# Side-chain swaps in a nanobody against a bacterial PemK/MazF family toxin

Target, a type II toxin-antitoxin system PemK/MazF family toxin: MSLFRFEQCQRRPVLIISNDDYNREFHDVVVCVLTSNQHKDSYSVALENDDLEIGVLPENSIVKAHKLFTIHQSKIIRKFSLVKDEYFEQVAAKIRNLIEQ

Starting nanobody, numbered sequentially rather than by an antibody scheme: QVQLVESGGGLVQAGGSLRLSCAASGFTVSDVPNYWYRQAPGKEREWVAAIGKGGGITRYADSVKGRFTISRDNAKNTVYLQMNSLKPEDTAVYYCNVLMVVDDNELDDYWGQGTQVTVSA

Predicted starting complex, target first:
């Protein structure tokens, strides 16, 4: 998970969902929104410290799998954690559900 | 005002030990996660260790696991990194870092100035 900066100096946590091959080839990465607001919907995946392989969370959070966008890699300020593979697969499943008929 | 001041770096022989300190002001260290990072010359800054708020969770990079211990003294508002069995590869500037929740969707991070650790063969 990474922090990125908008033009107004706000720092927002995101989960990078684009794979390493994509990230090496292109200047952008694809991300999902992270929030500590506990309002859940059908595209929310709860994120707790037990879901991390590296780092710790400041608060229990939610990944919003339907709130995707691209950001230029230069806007990534830092990486502060890494999710476990099984957690990432949950996010990927929600994304597949979003785009499948 | 949030400030972090590292100390305790120095020159040490391989196999030796050092304890780094990160004195914090403007916030309570136990309310937020605390991190140690390091940066060797010509390399990117890398994560070393983390301690969660409340102190229940600690995590370490594989390269330091079993040798380094992160801890906290809440009475002194200070975070420590105990480094044992030091190797030349541990030579770096070490930084303490905290993440603070500003809003539901926003974090701020704060860094100290760094302290040099040099491990001679």
């Amino acid at each position: 998970m990474s922090l990125f900066r908008f033009e107004q100096c706000q720092r927002r946590p995101v989960l990078i969902i684009s794979n390493d091959d994509y990230n090496r080839e292109f200047h952008d990465v694809v991300v999902c929104v992270l929030t500590s607001n506990q309002h859940k919907d059908s595209y929310s995946v709860a994120l707790e410290n037990d879901d991390l392989e590296i780092g710790v969370l400041p608060e229990n959070s939610i990944v919003k799998a339907h709130k995707l966008f691209t950001i230029h890699q230069s806007k990534i300020i830092r990486k502060f954690s890494l999710v476990k593979d099984e957690y990432f697969e949950q996010v990927a499943a929600k994304i597949r559900n979003l785009i499948e008929q | 005002q949030v400030q972090l001041v590292e100390s305790g770096g120095g020159l040490v022989q391989a196999g030796g030990s050092l304890r780094l300190s990160c004195a914090a002001s403007g916030f309570t260290v136990s309310d937020v996660p605390n991190y140690w990072y390091r940066q060797a010359p010509g390399k990117e800054r890398e994560w070393v260790a983390a301690i969660g708020k409340g102190g229940g969770i600690t995590r370490y990079a594989d390269s330091v696991k079993g040798r380094f211990t992160i801890s906290r003294d809440n009475a002194k508002n200070t975070v420590y990194l105990q480094m044992n069995s030091l190797k030349p590869e541990d030579t770096a500037v070490y930084y303490c870092n905290v993440l603070m929740v500003v809003d539901d969707n926003e974090l701020d991070d704060y860094w100290g100035q760094g302290t040099q650790v040099t491990v001679s063969a």

All structures and changes in binding were computed, and none was checked by experiment.

## P33F

P33F, in CDR1, sharply reduced predicted binding. The proline had rested against V56 and P58 in a target loop, whereas the phenylalanine candidate could not be placed reliably on the toxin. The larger ring probably did not fit so close to the loop.

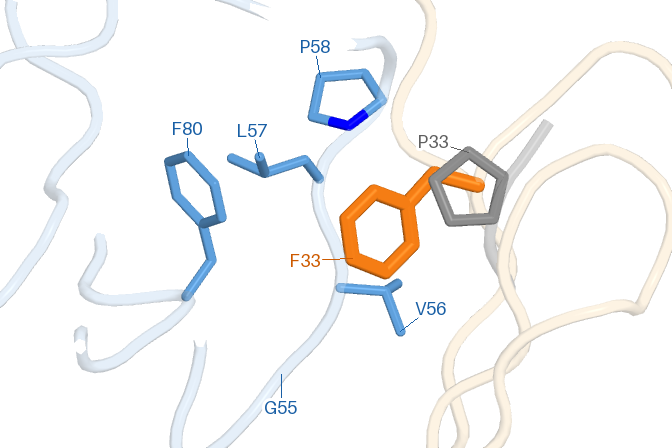
P33F near target V56 and P58, with the old side chain gray, the new one orange and target residues blue. Throughout, dashed lines are the polar contacts of just the one model drawn; the text goes by what most predictions agree on, which may be fewer bonds.

## L99M

The CDR3 swap L99M gave a poorer predicted binder. L99 had packed against target R78 and F80, and no dependable complex emerged with methionine. Both side chains are hydrophobic, so shape or flexibility may have mattered in this template.

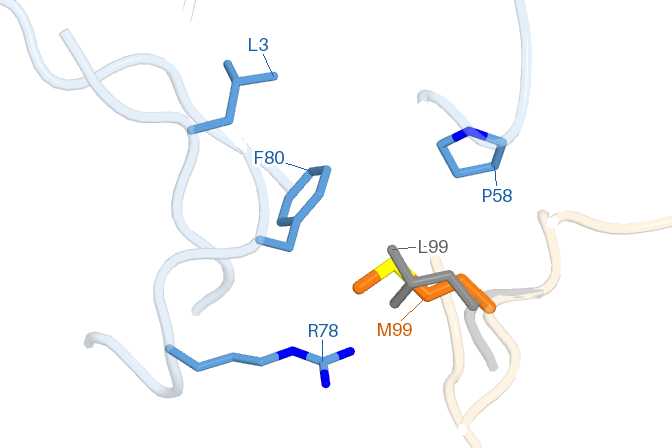
L99M with target L3, P58, R78 and F80.

## A50E + V101Q

Predicted affinity fell with A50E + V101Q. In CDR2, A50 had packed on target V56, while E50 lay against G55 and hydrogen-bonded to its backbone. In CDR3, Q101 kept the valine's contact with target E59 and added a hydrogen bond to S36. Binder K53 gained a salt bridge to E59, but framework W111 lost target R78. The new polar contacts may not have repaid the cost of shedding water, though neither swap was tested alone.

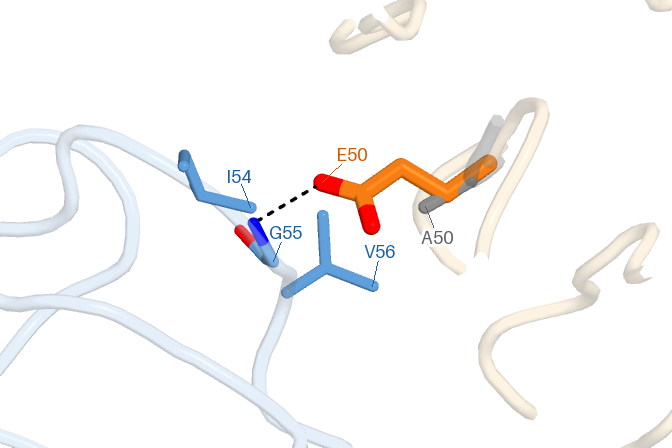
A50E beside target I54, G55 and V56.

## D108W

D108W underperformed in silico. The CDR3 aspartate had formed a salt bridge with target R11, and the position of the tryptophan candidate was uncertain. Loss of the charge pair, added bulk or both could have been responsible.

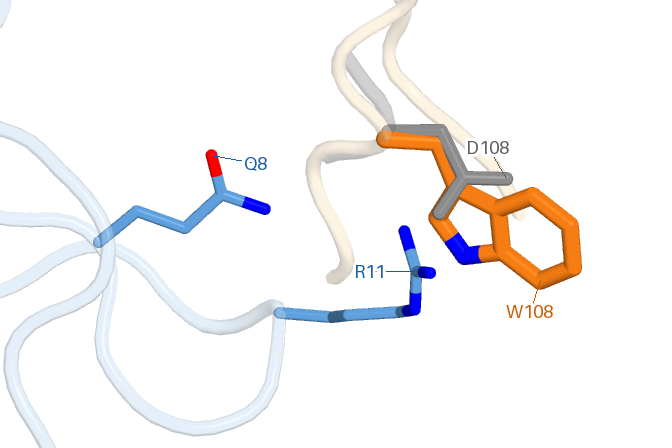
D108W with target Q8 and R11.

## G52L

G52L, in CDR2, was predicted to weaken binding greatly. The glycine had only grazed target V56, yet leucine yielded no trustworthy complex. Any space beside the valine was apparently too small for a branched side chain of this length.

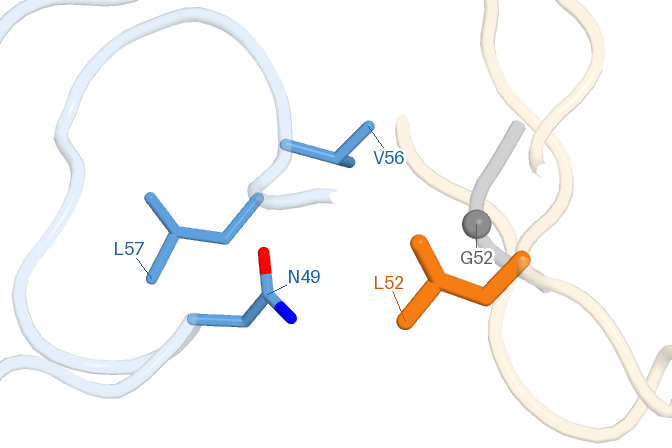
G52L near target N49, V56 and L57.

## L107D

With L107D, predicted affinity dropped steeply. This CDR3 leucine had nestled among target L3, P13, P58 and F80, with its backbone hydrogen-bonded to that of R11. The aspartate candidate had no well-defined binding mode, plausibly because a carboxylate is costly to bury among nonpolar residues.

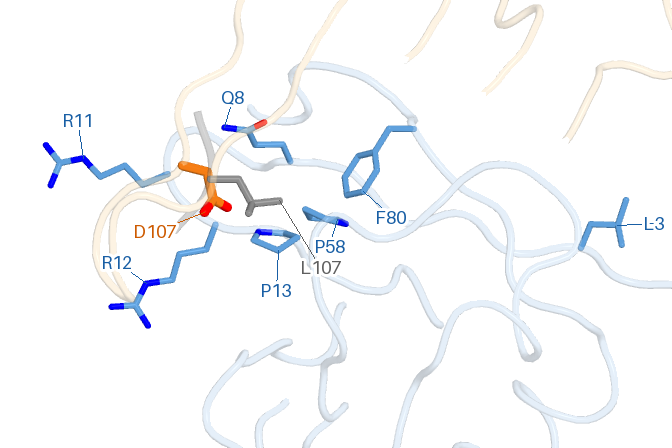
L107D among target L3, R11, P13, P58 and F80.

## P33Y

P33Y was a far poorer predicted binder than the template. Tyrosine replaced the proline that lay on target V56 and P58, and the complex could no longer be modelled with confidence. The resemblance to P33F pointed to aromatic bulk as the problem, with or without a hydroxyl.

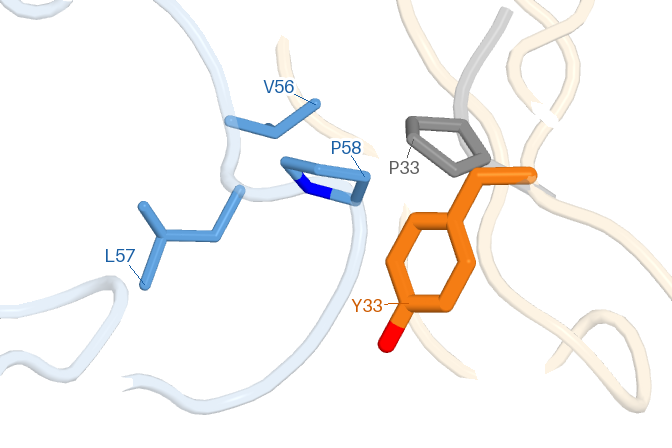
P33Y beside target V56, L57 and P58.

## L99Q

Predicted binding was greatly reduced by L99Q. The leucine's packing on target R78 and F80 gave way to an unresolved interface. Glutamine is close to methionine in length but fared worse, suggesting that a polar amide was especially ill suited to the surface around F80.

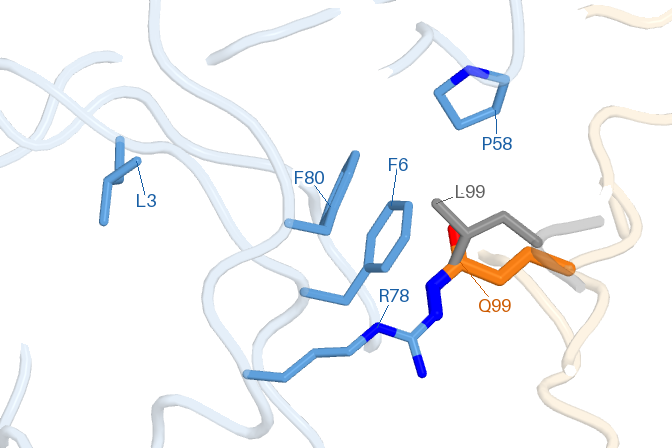
L99Q with target L3, P58, R78 and F80.

## P33V + A50F

P33V + A50F underperformed by a wide margin in silico. Both original residues had touched target V56, and P33 had also reached P58. No credible arrangement was found for the candidate. Crowding around V56 was a reasonable explanation, but it could not be assigned to either swap.

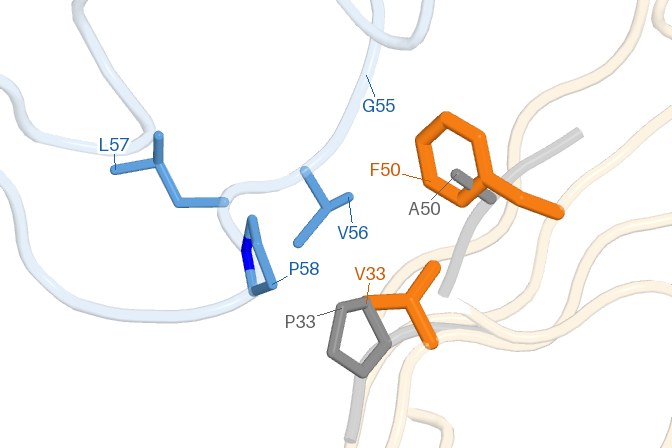
P33V + A50F along target G55, V56, L57 and P58.

## G52E + L99F + L107V

Together, G52E + L99F + L107V were predicted to weaken binding severely. The candidate put a charge next to target V56, a ring where L99 had met R78 and F80, and a shorter side chain in the nonpolar patch around P13 and P58. With no reliable structure and several sites altered, the cause remained open.

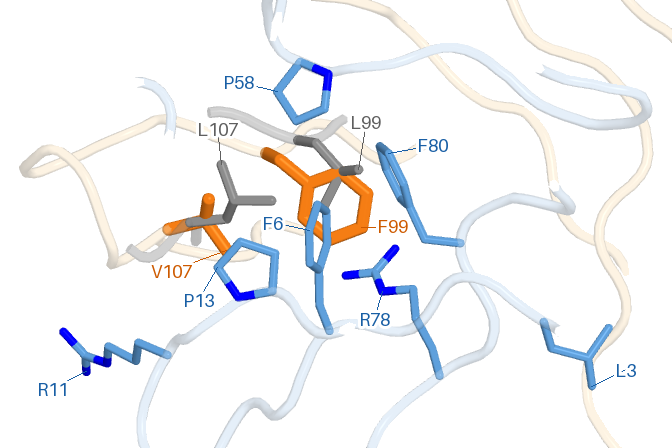
L107V and L99F with target L3, P13, P58, R78 and F80.

## R59N

R59N lowered predicted affinity. The CDR2 arginine had hydrogen-bonded to the backbone of target N49 and G55, and the asparagine candidate did not settle convincingly on the toxin. Asparagine can also donate hydrogen bonds, but it probably lacked the reach to span these sites.

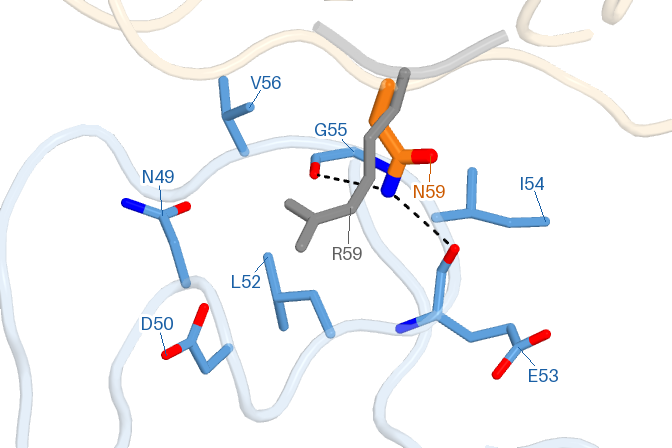
R59N with target N49, D50, I54 and G55.

## V101P + E106N

The CDR3 pair V101P + E106N outperformed the template in silico. P101 packed on target E59, as the valine had. N106 still lay against target Q10 and now hydrogen-bonded to it, but gave up the glutamate's salt bridge to R12. Binder D109 also traded its salt bridge with target R11 for simple packing.

These contacts did not readily explain the gain. Proline may have steadied the loop, although its effect was not separated from that of E106N. This candidate became the template.

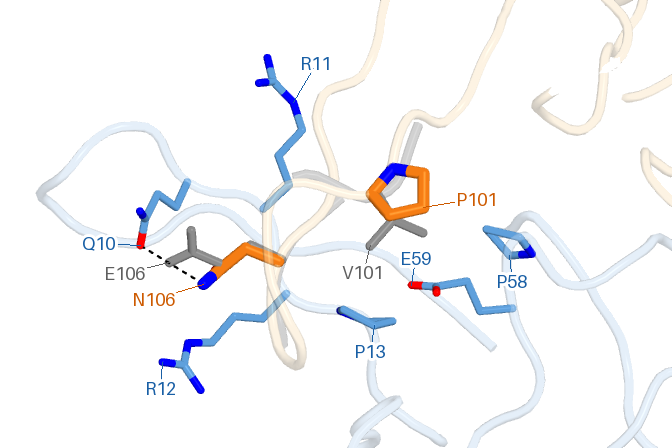
E106N + V101P with target Q10, R12, P58 and E59.

## K53S + D104G + N105G

K53S + D104G + N105G made a poorer predicted binder. In CDR2, K53 had only brushed target P58 and E59, and serine made no lasting contact. In CDR3, D104 had hydrogen-bonded to target T35, S36 and N37, whereas G104 bonded through its backbone to R12. G105 lost the asparagine's hydrogen bond to T35 and its packing on R12, and binder N106 let go of target Q10. The thinner polar network may have contributed, but no single swap could be blamed, and none was kept.

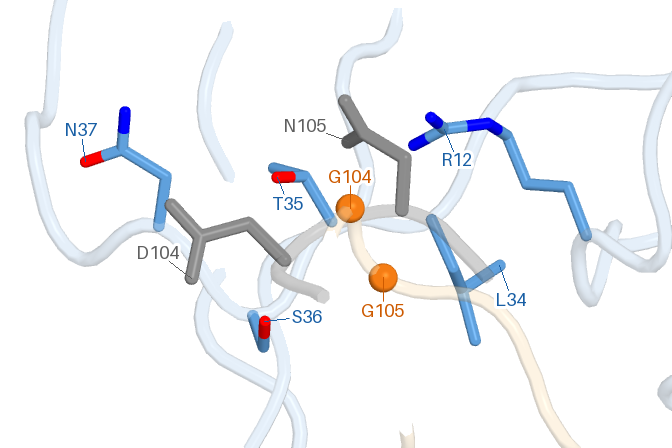
D104G and N105G near target R12, T35, S36 and N37.

## P33A + N105G + L107V

Predicted affinity rose with P33A + N105G + L107V. A33 touched target V56, L57 and P58 only lightly, where the proline had packed on V56 and P58. G105 exchanged the asparagine's hydrogen bond to target T35 for a backbone bond to S36. V107 kept the backbone pairing with target R11 and packed on R11 and P58, no longer reaching L3 or P13.

Nearby, binder D104 lost backbone bonds to target T35 and S36, but both it and N106 gained hydrogen bonds to R12, and D109 recovered its salt bridge to R11. Smaller side chains may have let CDR3 reseat itself. N105G and L107V had each appeared in a losing combination, which showed how little a grouped result says about one member. All three swaps entered the template.

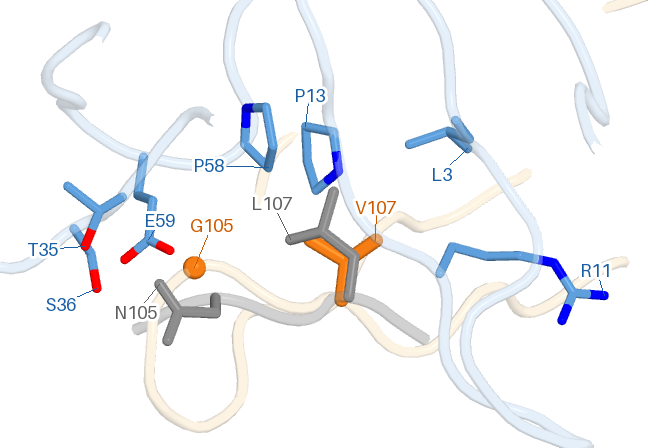
L107V and N105G with target R11, P13, T35, S36 and P58.

## G52A

G52A improved predicted binding. Where glycine had scarcely met target V56, the alanine methyl packed against it, with no other change in contacts. Taken with G52L, this suggested a shallow gap that a methyl could fill and a leucine would overfill. The swap was carried forward.

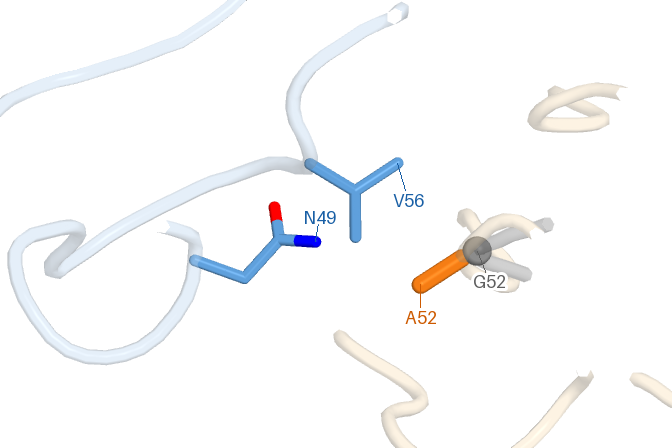
G52A with target N49 and V56.

## D103G + D104G

Predicted binding was essentially unchanged by D103G + D104G. Neither residue at CDR3 position 103 held a stable contact with the toxin. G104 lost the aspartate's hydrogen bond to target T35 but kept the backbone bond to R12, while binder N106 regained a hydrogen bond to target Q10. Both carboxylates therefore seemed dispensable here, and the template was retained.

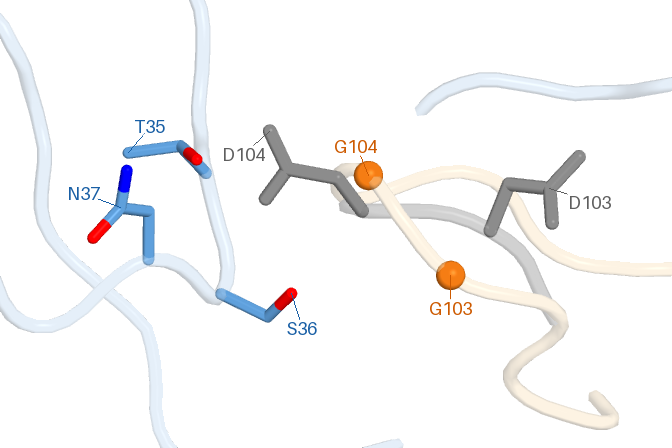
D104G + D103G near target T35, S36 and N37.

## Y35R + A50V + G105N

Y35R + A50V + G105N caused a large fall in predicted affinity. In CDR1, R35 preserved the tyrosine's hydrogen bond to the backbone of target V56 but not its packing on that residue. V50 touched target G55 as well as V56, while framework W47 lost its contact with G55. N105 bonded to the backbone of target L34 in place of the glycine's bond to S36, and binder D104 shifted from target R12 toward S36 and N37. Poorer packing around V56 was a plausible cause, though the swaps were not separated.

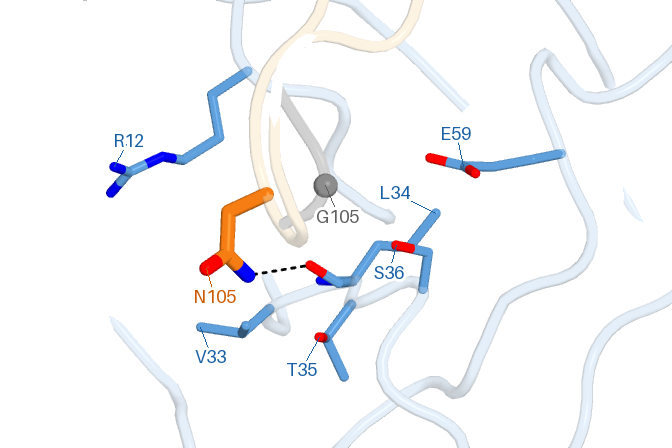
G105N with target R12, L34, T35 and S36.

## L99M on the later template

This time L99M left predicted affinity about level. Methionine covered target L3, P58 and F80 just as leucine now did, although binder P101 lost its contact with P58. The same swap had been unfavorable in the starting design, so its effect apparently depended on the surrounding residues. The template kept leucine.

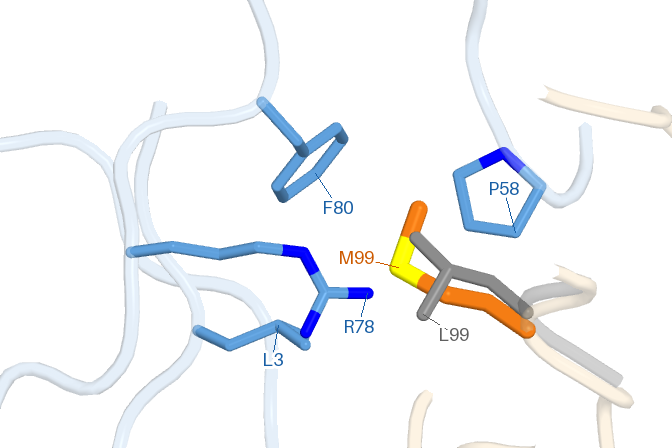
L99M against target L3, P58, R78 and F80.

## A50F + R59I

A50F + R59I was a much poorer predicted binder, and its placement on the toxin was unreliable. A50 had packed on target V56, while R59 had lain against G55 and bonded to the backbone of N49 and G55. An isoleucine side chain cannot make those hydrogen bonds, and phenylalanine may have crowded V56. Either could have accounted for the loss.

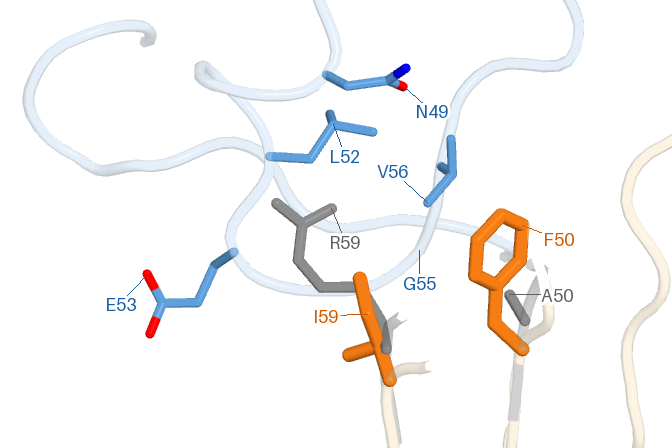
R59I + A50F near target N49, G55 and V56.

## Final design

The best design was the template established by G52A. It carried P33A + G52A + V101P + N105G + E106N + L107V and was a far better predicted binder than the starting nanobody, with moderate confidence in its modelled interface.

Final sequence: QVQLVESGGGLVQAGGSLRLSCAASGFTVSDVANYWYRQAPGKEREWVAAIAKGGGITRYADSVKGRFTISRDNAKNTVYLQMNSLKPEDTAVYYCNVLMPVDDGNVDDYWGQGTQVTVSA

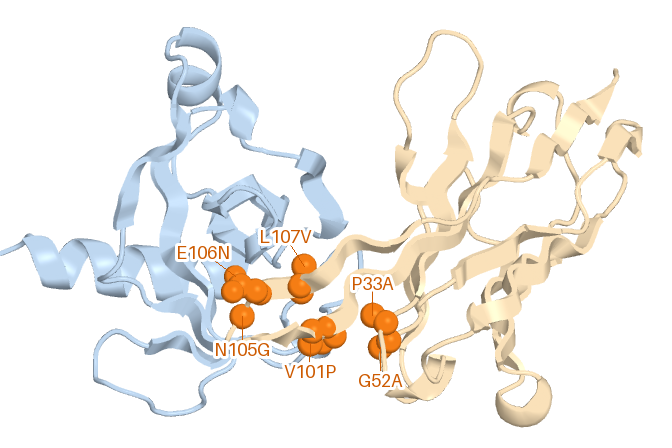
The final complex, with the target pale blue, the binder pale orange and side chains that differ from the start shown as orange spheres.

## What the predictions favor

The predictions favored a close fit around the target loop from I54 to P58. Binder Y35, W47, A50 and A52 covered this loop, and R59 supplied long-reaching hydrogen bonds to the backbone of target N49 and G55. Small residues suited the positions around target V56, with alanine preferred to glycine at binder position 52. Aromatics at 33 and leucine at 52 were strongly disfavored. Every candidate that enlarged A50 or replaced R59 also underperformed in silico, although A50 was never changed alone.

In CDR3, the models favored nonpolar side chains at 99, facing target L3, P58 and F80, and at 107, beside P58 and paired with the backbone of R11. Glutamine at 99 and aspartate at 107 are swaps to avoid, as is tryptophan in place of D108. P101, G105 and N106 were favorable as parts of combinations, while the acidic side chains at 103 and 104 appeared optional. Target R78 was held by binder Y37, N97, D109 and W111, which were never varied. Overall, snug packing and backbone hydrogen bonds appeared to serve predicted binding better than added bulk or extra charge pairs.